User: The target is a carboxymuconolactone decarboxylase-like domain-containing protein from Eurotiomycetes.

Target sequence: MNSNQAKHAVTANDGPETNTDMSEPQRSEKYLLGEKMVVEFLGKPYQLGKSNIFSETLREYTFEHTLSSYARPGLTFRERNLLNIALFIATNREHELRINLQSTEHNGLSKEDTAEAIRHCMLYTGMAAGRDAFLVASELLG

Starting minibinder: MKEADEFLKSQGFTEKERRRILEFYKILKNTKDPDVAYYVAAYFQRKGADELAEEAFEKWKRLK

Predicted starting complex, target first:
């Protein structure tokens, strides 16, 4: 999903590699599972633009430690998507909010559902955070 | 893999769905990590591939 935003997250750092690991690191089983789970959650491959030490470090941690949690039972992807939206509105994490708004329709949330979720969050986060979230949603989903 | 594919086809999964599910099934067959087996089992449950989920849960039990 991030691909549209990442297309012009252009290669800020093409050049030098550090000493190893960033070229062809051996990947753990959890990393490989996490990579597949990201596609299942987002509906699209996870893209961070040009490969460099920053993006590869983030990808490794995300796939190995964070996104493998999404494979756990107990919550649907729809429910996880709603939780993420609420958390990222409340913590003012616009980059993460954008990602999780763009996955909503894939995960079974209509635009109407998403608007209601933001409205609900605004009750507790206040007008300013809710307004910012609505503006982002209007840009990405409108 | 061929037997799992034919089973999934008989259950009404599309070719695209079967291809994706079988990628996870290959992970299940090769893993020795109980967490991986557990996570793949949950994936199969979410997709409605219940027989594969049961196989994955049984592998998880043997590995944990």
């Amino acid at each position: 999903m991030n691909s549209n935003q990442a297309k012009h997250a252009v290669t800020a750092n093409d050049g030098p590699e550090t000493n190893t690991d960033m070229s062809e690191p051996q990947r753990s089983e959890k990393y490989l599972l996490g990579e597949k789970m990201v596609v299942e959650f987002l509906g699209k491959p996870y893209q961070l633009g040009k490969s460099n030490i920053f993006s590869e470090t983030l990808r490794e941690y995300t796939f190995e430690h964070t996104l493998s949690s999404y494979a756990r039972p107990g919550l649907t992807f729809r429910e996880r998507n709603l939780l993420n939206i609420a958390l990222f509105i409340a913590t003012n994490r616009e980059h993460e909010l954008r990602i999780n708004l763009q996955s909503t329709e894939h995960n079974g949330l209509s635009k109407e559902d998403t608007a209601e979720a933001i409205r609900h969050c605004m009750l507790y986060t206040g007008m300013a955070a809710g307004r910012d979230a609505f503006l982002v949603a209007s840009e990405l989903l409108g | 893999m061929k037997e799992a594919d034919e089973f999934l086809k008989s259950q009404g999964f599309t070719e695209k769905e079967r291809r994706r599910i079988l990628e996870f099934y290959k992970i299940l067959k090769n893993t020795k990590d109980p967490d991986v087996a557990y996570y793949v089992a949950a994936y199969f449950q979410r997709k409605g591939a219940d027989e594969l989920a049961e196989e994955a849960f049984e592998k998880w039990k043997r590995l944990k």

Every structure and binding outcome here comes from computation, not from experiment.

What happens on changing the binder's glutamate 23 to tyrosine?

Advisor: The mutant is predicted to bind more weakly. Glu23, in helix 2, forms a salt bridge with the target's Lys36, which neutral tyrosine cannot do. The mutant has no reliable placement on the target, so its contacts are unknown.

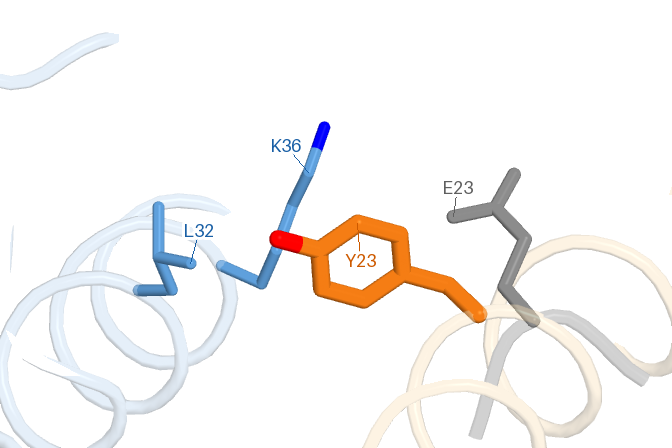
Glutamate 23 to tyrosine beside target Leu32 and Lys36, with the old side chain gray, the new one orange and target residues blue. The close-ups each come from a single predicted structure, whose polar contacts are dashed; the discussion ignores those that don't recur across predictions.

User: What about aspartate 33 to arginine with alanine 42 to tryptophan?

Advisor: The modelled interface deteriorates. In the parent, loop residue Asp33 lies near the target's like-charged Glu29, and Ala42 in helix 3 rests against target Pro73. Arginine might relieve repulsion while tryptophan crowds the proline, but the mutant's position is uncertain and the effects cannot be separated.

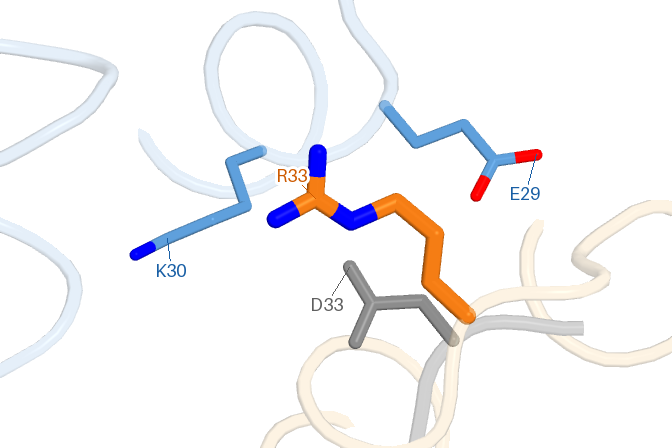
Aspartate 33 to arginine, with target Glu29 and Lys30.

User: And phenylalanine 24 to aspartate with alanine 42 to glycine?

Advisor: This is a poorer predicted binder, with no dependable pose. Phe24 in helix 2 lies against target Leu33, Lys36 and Met37, a largely nonpolar surface that probably disfavors aspartate. Glycine also removes the methyl group facing target Pro73 and may loosen the helix.

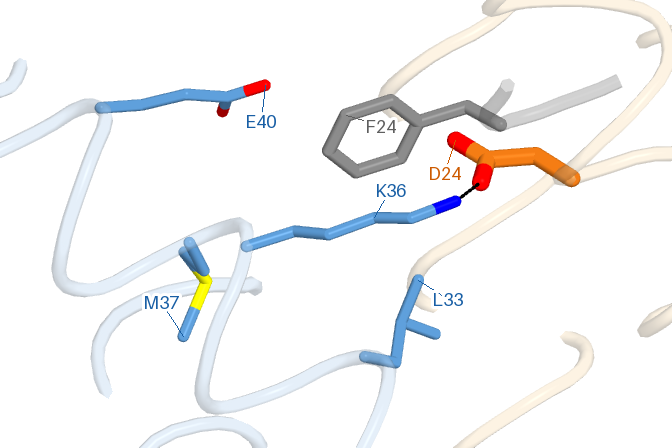
Phenylalanine 24 to aspartate, with target Leu33, Lys36, Met37 and Glu40.

User: How does glutamate 23 to glutamine fare with aspartate 35 to threonine?

Advisor: Predicted binding weakens, and no clear docking arrangement emerges. The parent's Glu23 and Asp35 pair with target Lys36 and Lys30, respectively. Neutralizing both plausibly costs two salt bridges, though neither replacement can be blamed alone.

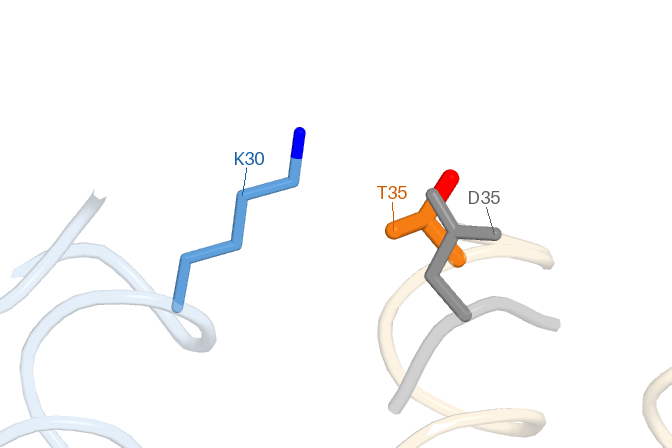
Aspartate 35 to threonine, with target Lys30.

User: What does threonine 31 to alanine do?

Advisor: The modelled interface improves, and this mutant becomes the parent. Thr31 hydrogen-bonds to target Glu29, which alanine only grazes. In exchange, binder Lys32 and Asp33 gain backbone hydrogen bonds to Glu29, the close approach of the Asp33 and Glu29 charges disappears, and binder Val36 reaches target Lys30. The smaller side chain may let the loop settle more favorably.

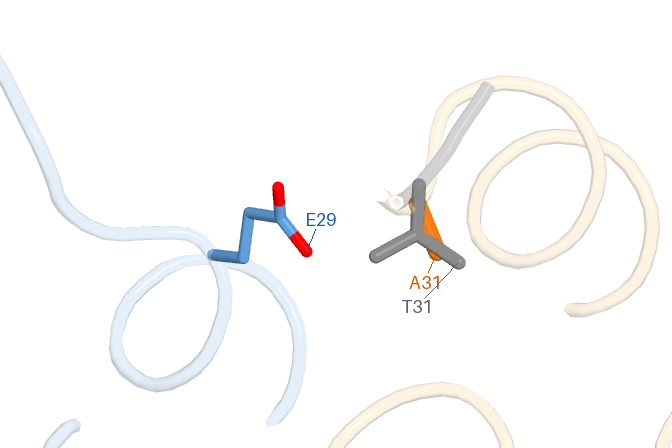
Threonine 31 to alanine, with target Glu29.

User: What about proline 34 to alanine with valine 36 to isoleucine?

Advisor: The pair is predicted to bind more weakly. In helix 3, Pro34 has no persistent target contact, while Val36 sits against target Glu29 and Lys30. Losing proline could alter the start of the helix, or isoleucine could be too bulky, but there is no trustworthy pose to tell.

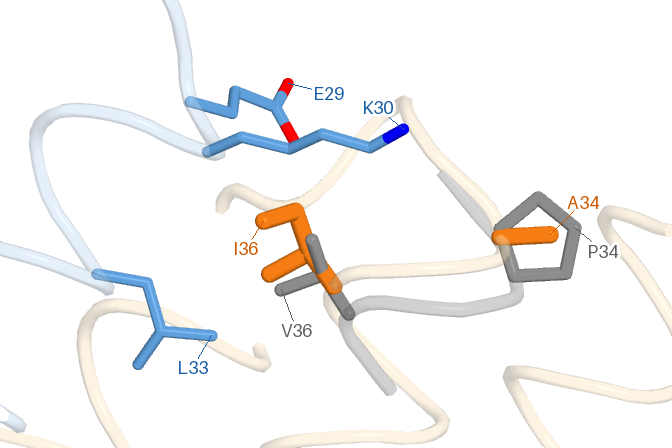
Valine 36 to isoleucine and proline 34 to alanine, with target Glu29, Lys30 and Leu33.

User: And aspartate 33 to leucine?

Advisor: It makes a poorer predicted binder. Leu33 keeps the backbone hydrogen bond to target Glu29 and adds packing against it, while the binder shifts position. These contacts do not explain the decline.

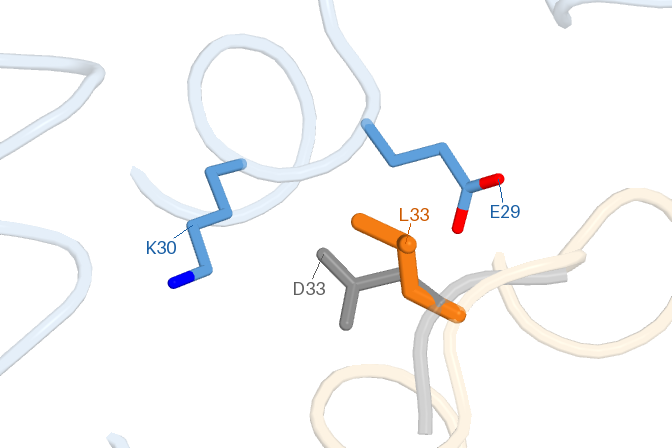
Aspartate 33 to leucine, with target Glu29 and Lys30.

User: What comes of tyrosine 39 to alanine?

Advisor: The modelled interface deteriorates. From helix 3, Tyr39 spans target Leu33, Ser68, Ala71 and Arg72, whereas alanine reaches only Ala71. A methyl group is probably too small to fill this space.

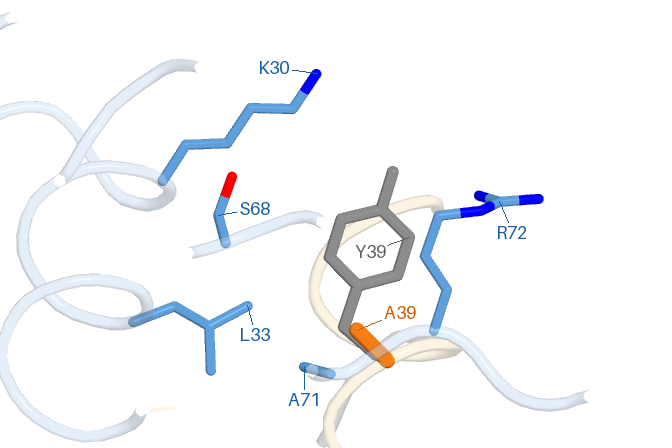
Tyrosine 39 to alanine, with target Lys30, Leu33, Ser68, Ala71 and Arg72.

User: What about glutamate 23 to glutamine alone?

Advisor: Predicted binding is about the same, so the parent stays. Gln23 trades the salt bridge with target Lys36 for packing against it, and the binder moves. The charge seems dispensable when a similarly shaped polar residue takes over.

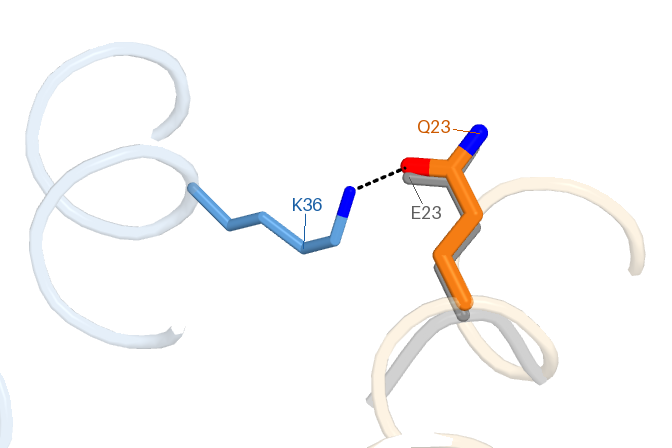
Glutamate 23 to glutamine, with target Lys36.

User: And arginine 46 to tryptophan?

Advisor: This mutant is predicted to bind more weakly. Both side chains reach from helix 3 to target Phe77, so that contact does not explain the loss. The pose changes, suggesting that the rigid ring fits less easily than flexible arginine.

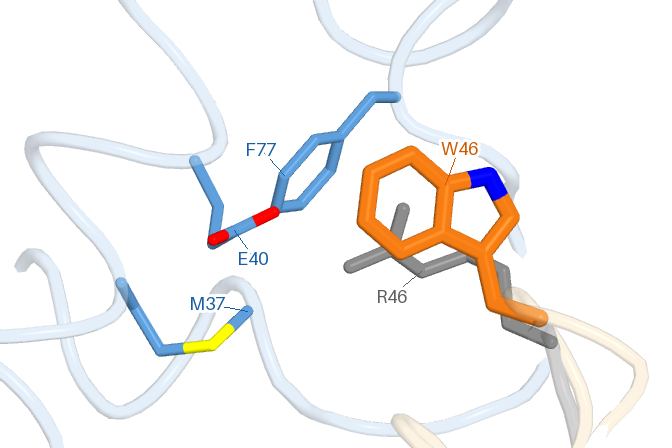
Arginine 46 to tryptophan, with target Met37, Glu40 and Phe77.

User: How does tyrosine 39 to leucine fare?

Advisor: It is a better predicted binder and becomes the parent, retaining Ala31. Leu39 gives up target Ser68 but still meets Leu33, Ala71 and Arg72. Given the alanine result, the site appears to need nonpolar bulk, with leucine fitting better than the longer aromatic side chain.

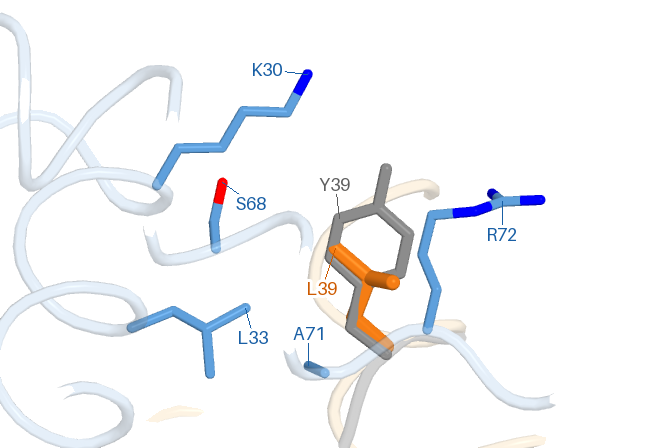
Tyrosine 39 to leucine, with target Lys30, Leu33, Ser68, Ala71 and Arg72.

User: What does glutamate 23 to tyrosine do in this parent?

Advisor: The modelled interface deteriorates sharply. Here Glu23 both lies against target Lys36 and pairs with its charge, and the tyrosine mutant again cannot be placed reliably. Since glutamine is tolerated, the ring's size or shape is a likelier cause than lost charge alone.

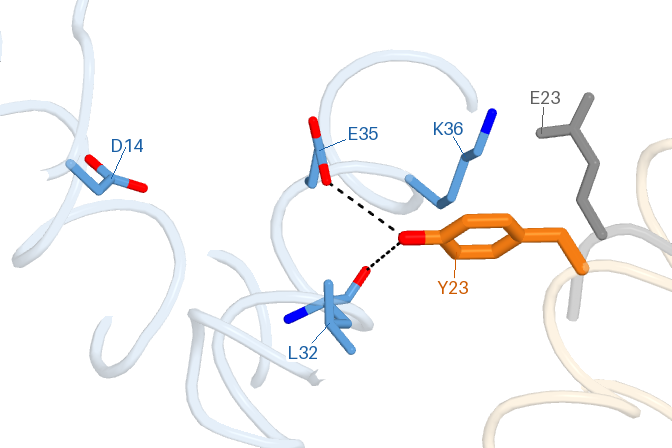
Glutamate 23 to tyrosine, with target Asp14, Leu32, Glu35 and Lys36.

User: And glutamate 23 to glutamine with lysine 32 to arginine?

Advisor: Predicted binding holds roughly level, and neither replacement is kept. Gln23 stays against target Lys36 without the salt bridge. Arg32 preserves the hydrogen bond to target Glu29, as is reasonable for a bond made through the backbone.

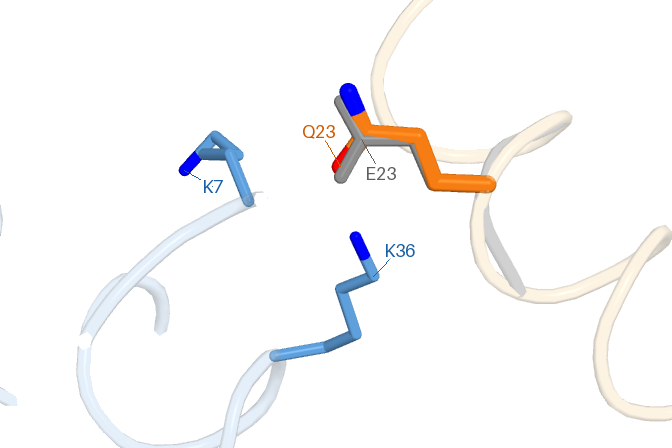
Glutamate 23 to glutamine, with the old binder laid onto the new pose near target Lys7 and Lys36.

User: What about arginine 20 to lysine with alanine 42 to leucine?

Advisor: The mutant is predicted to bind far more weakly. Arg20 in helix 2 hydrogen-bonds to the backbone of target Lys36, leans on Val39 and forms a salt bridge with Glu40. Lysine, shorter and lacking arginine's forked tip, only brushes target Glu40 and His106. Leu42 keeps target Pro73 and adds Arg72, but binder Leu39 loses target Ala71. Either the lost arginine contacts or crowding by Leu42 could be responsible.

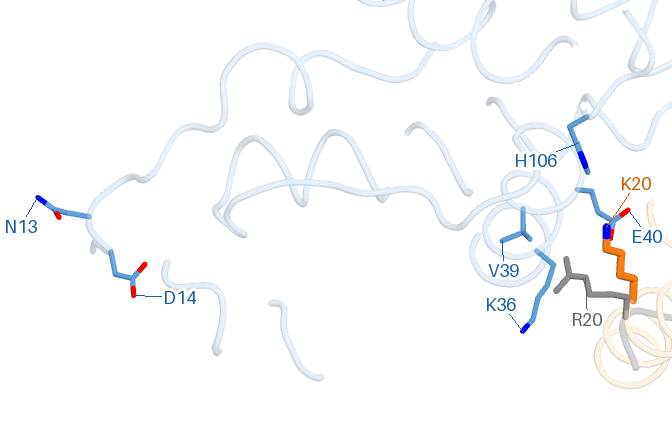
Arginine 20 to lysine, with target Asn13, Asp14, Lys36, Val39, Glu40 and His106.

User: And alanine 42 to proline?

Advisor: The modelled interface is about as good as before, and the parent stays. Pro42 meets target Pro73 as alanine does, perhaps because both are compact. Binder Arg20 also comes near the like charge of target Lys36.

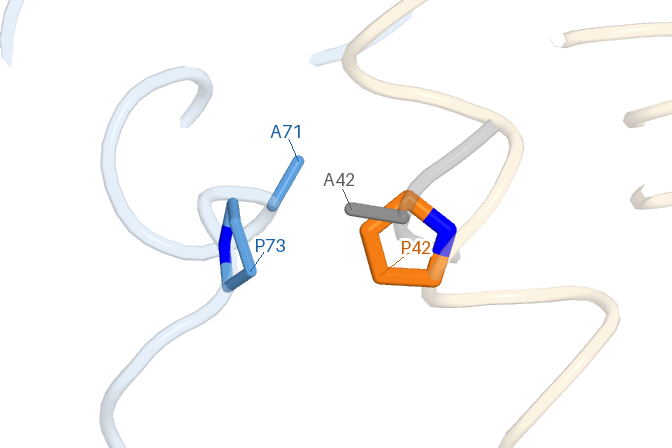
Alanine 42 to proline, with target Ala71 and Pro73.

User: What comes of lysine 16 to glutamate with tyrosine 43 to valine?

Advisor: This is a far better predicted binder, and both replacements are kept. In helix 3, Tyr43 lies against the target's charged Glu40, whereas Val43 meets Met37 and Ala71, nonpolar partners that suit it. That may explain the gain, but valine is not tested alone. Position 16 in helix 2 has no lasting target contact either way, yet its charge reversal could contribute.

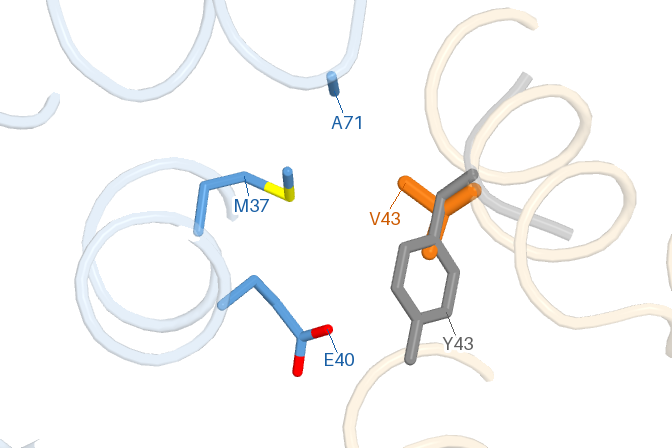
Tyrosine 43 to valine, with target Met37, Glu40 and Ala71.

User: Which design is best overall, and what does this target want?

Advisor: The best carries Glu16, Ala31, Leu39 and Val43. It is predicted to bind far more tightly than the start, with a confidently modelled interface.

Final sequence: MKEADEFLKSQGFTEEERRRILEFYKILKNAKDPDVAYLVAAVFQRKGADELAEEAFEKWKRLK

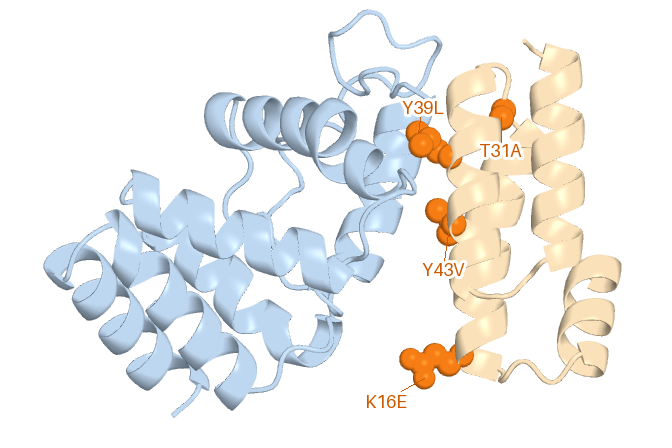
The final complex, with the target pale blue, the binder pale orange and side chains that differ from the start as orange spheres.

The predictions favor a nonpolar center on the binder: aromatic Phe24 against target Leu33, Lys36, Met37 and Glu40, medium-sized Leu39 against Leu33, Ala71 and Arg72, Val43 against Met37 and Ala71, and a compact residue at 42 against Pro73.

Around it they favor complementary charges. Binder Arg20 and Lys47 pair with target Glu40, Asp35 with target Lys30, and Glu23 with target Lys36, although glutamine also serves at 23. Binder Arg46 rests on target Phe77 and hydrogen-bonds to the backbone of Tyr70, Ala71 and Arg72. A small residue at 31 appears to help the backbone at 32 and 33 engage target Glu29, with binder Val36 packed alongside.

The predictions disfavor tyrosine at 23, leucine at 33, alanine at 39 and tryptophan at 46. On the less certain evidence of paired replacements, they also discourage lysine at 20, aspartate at 24 and bulky residues at 42.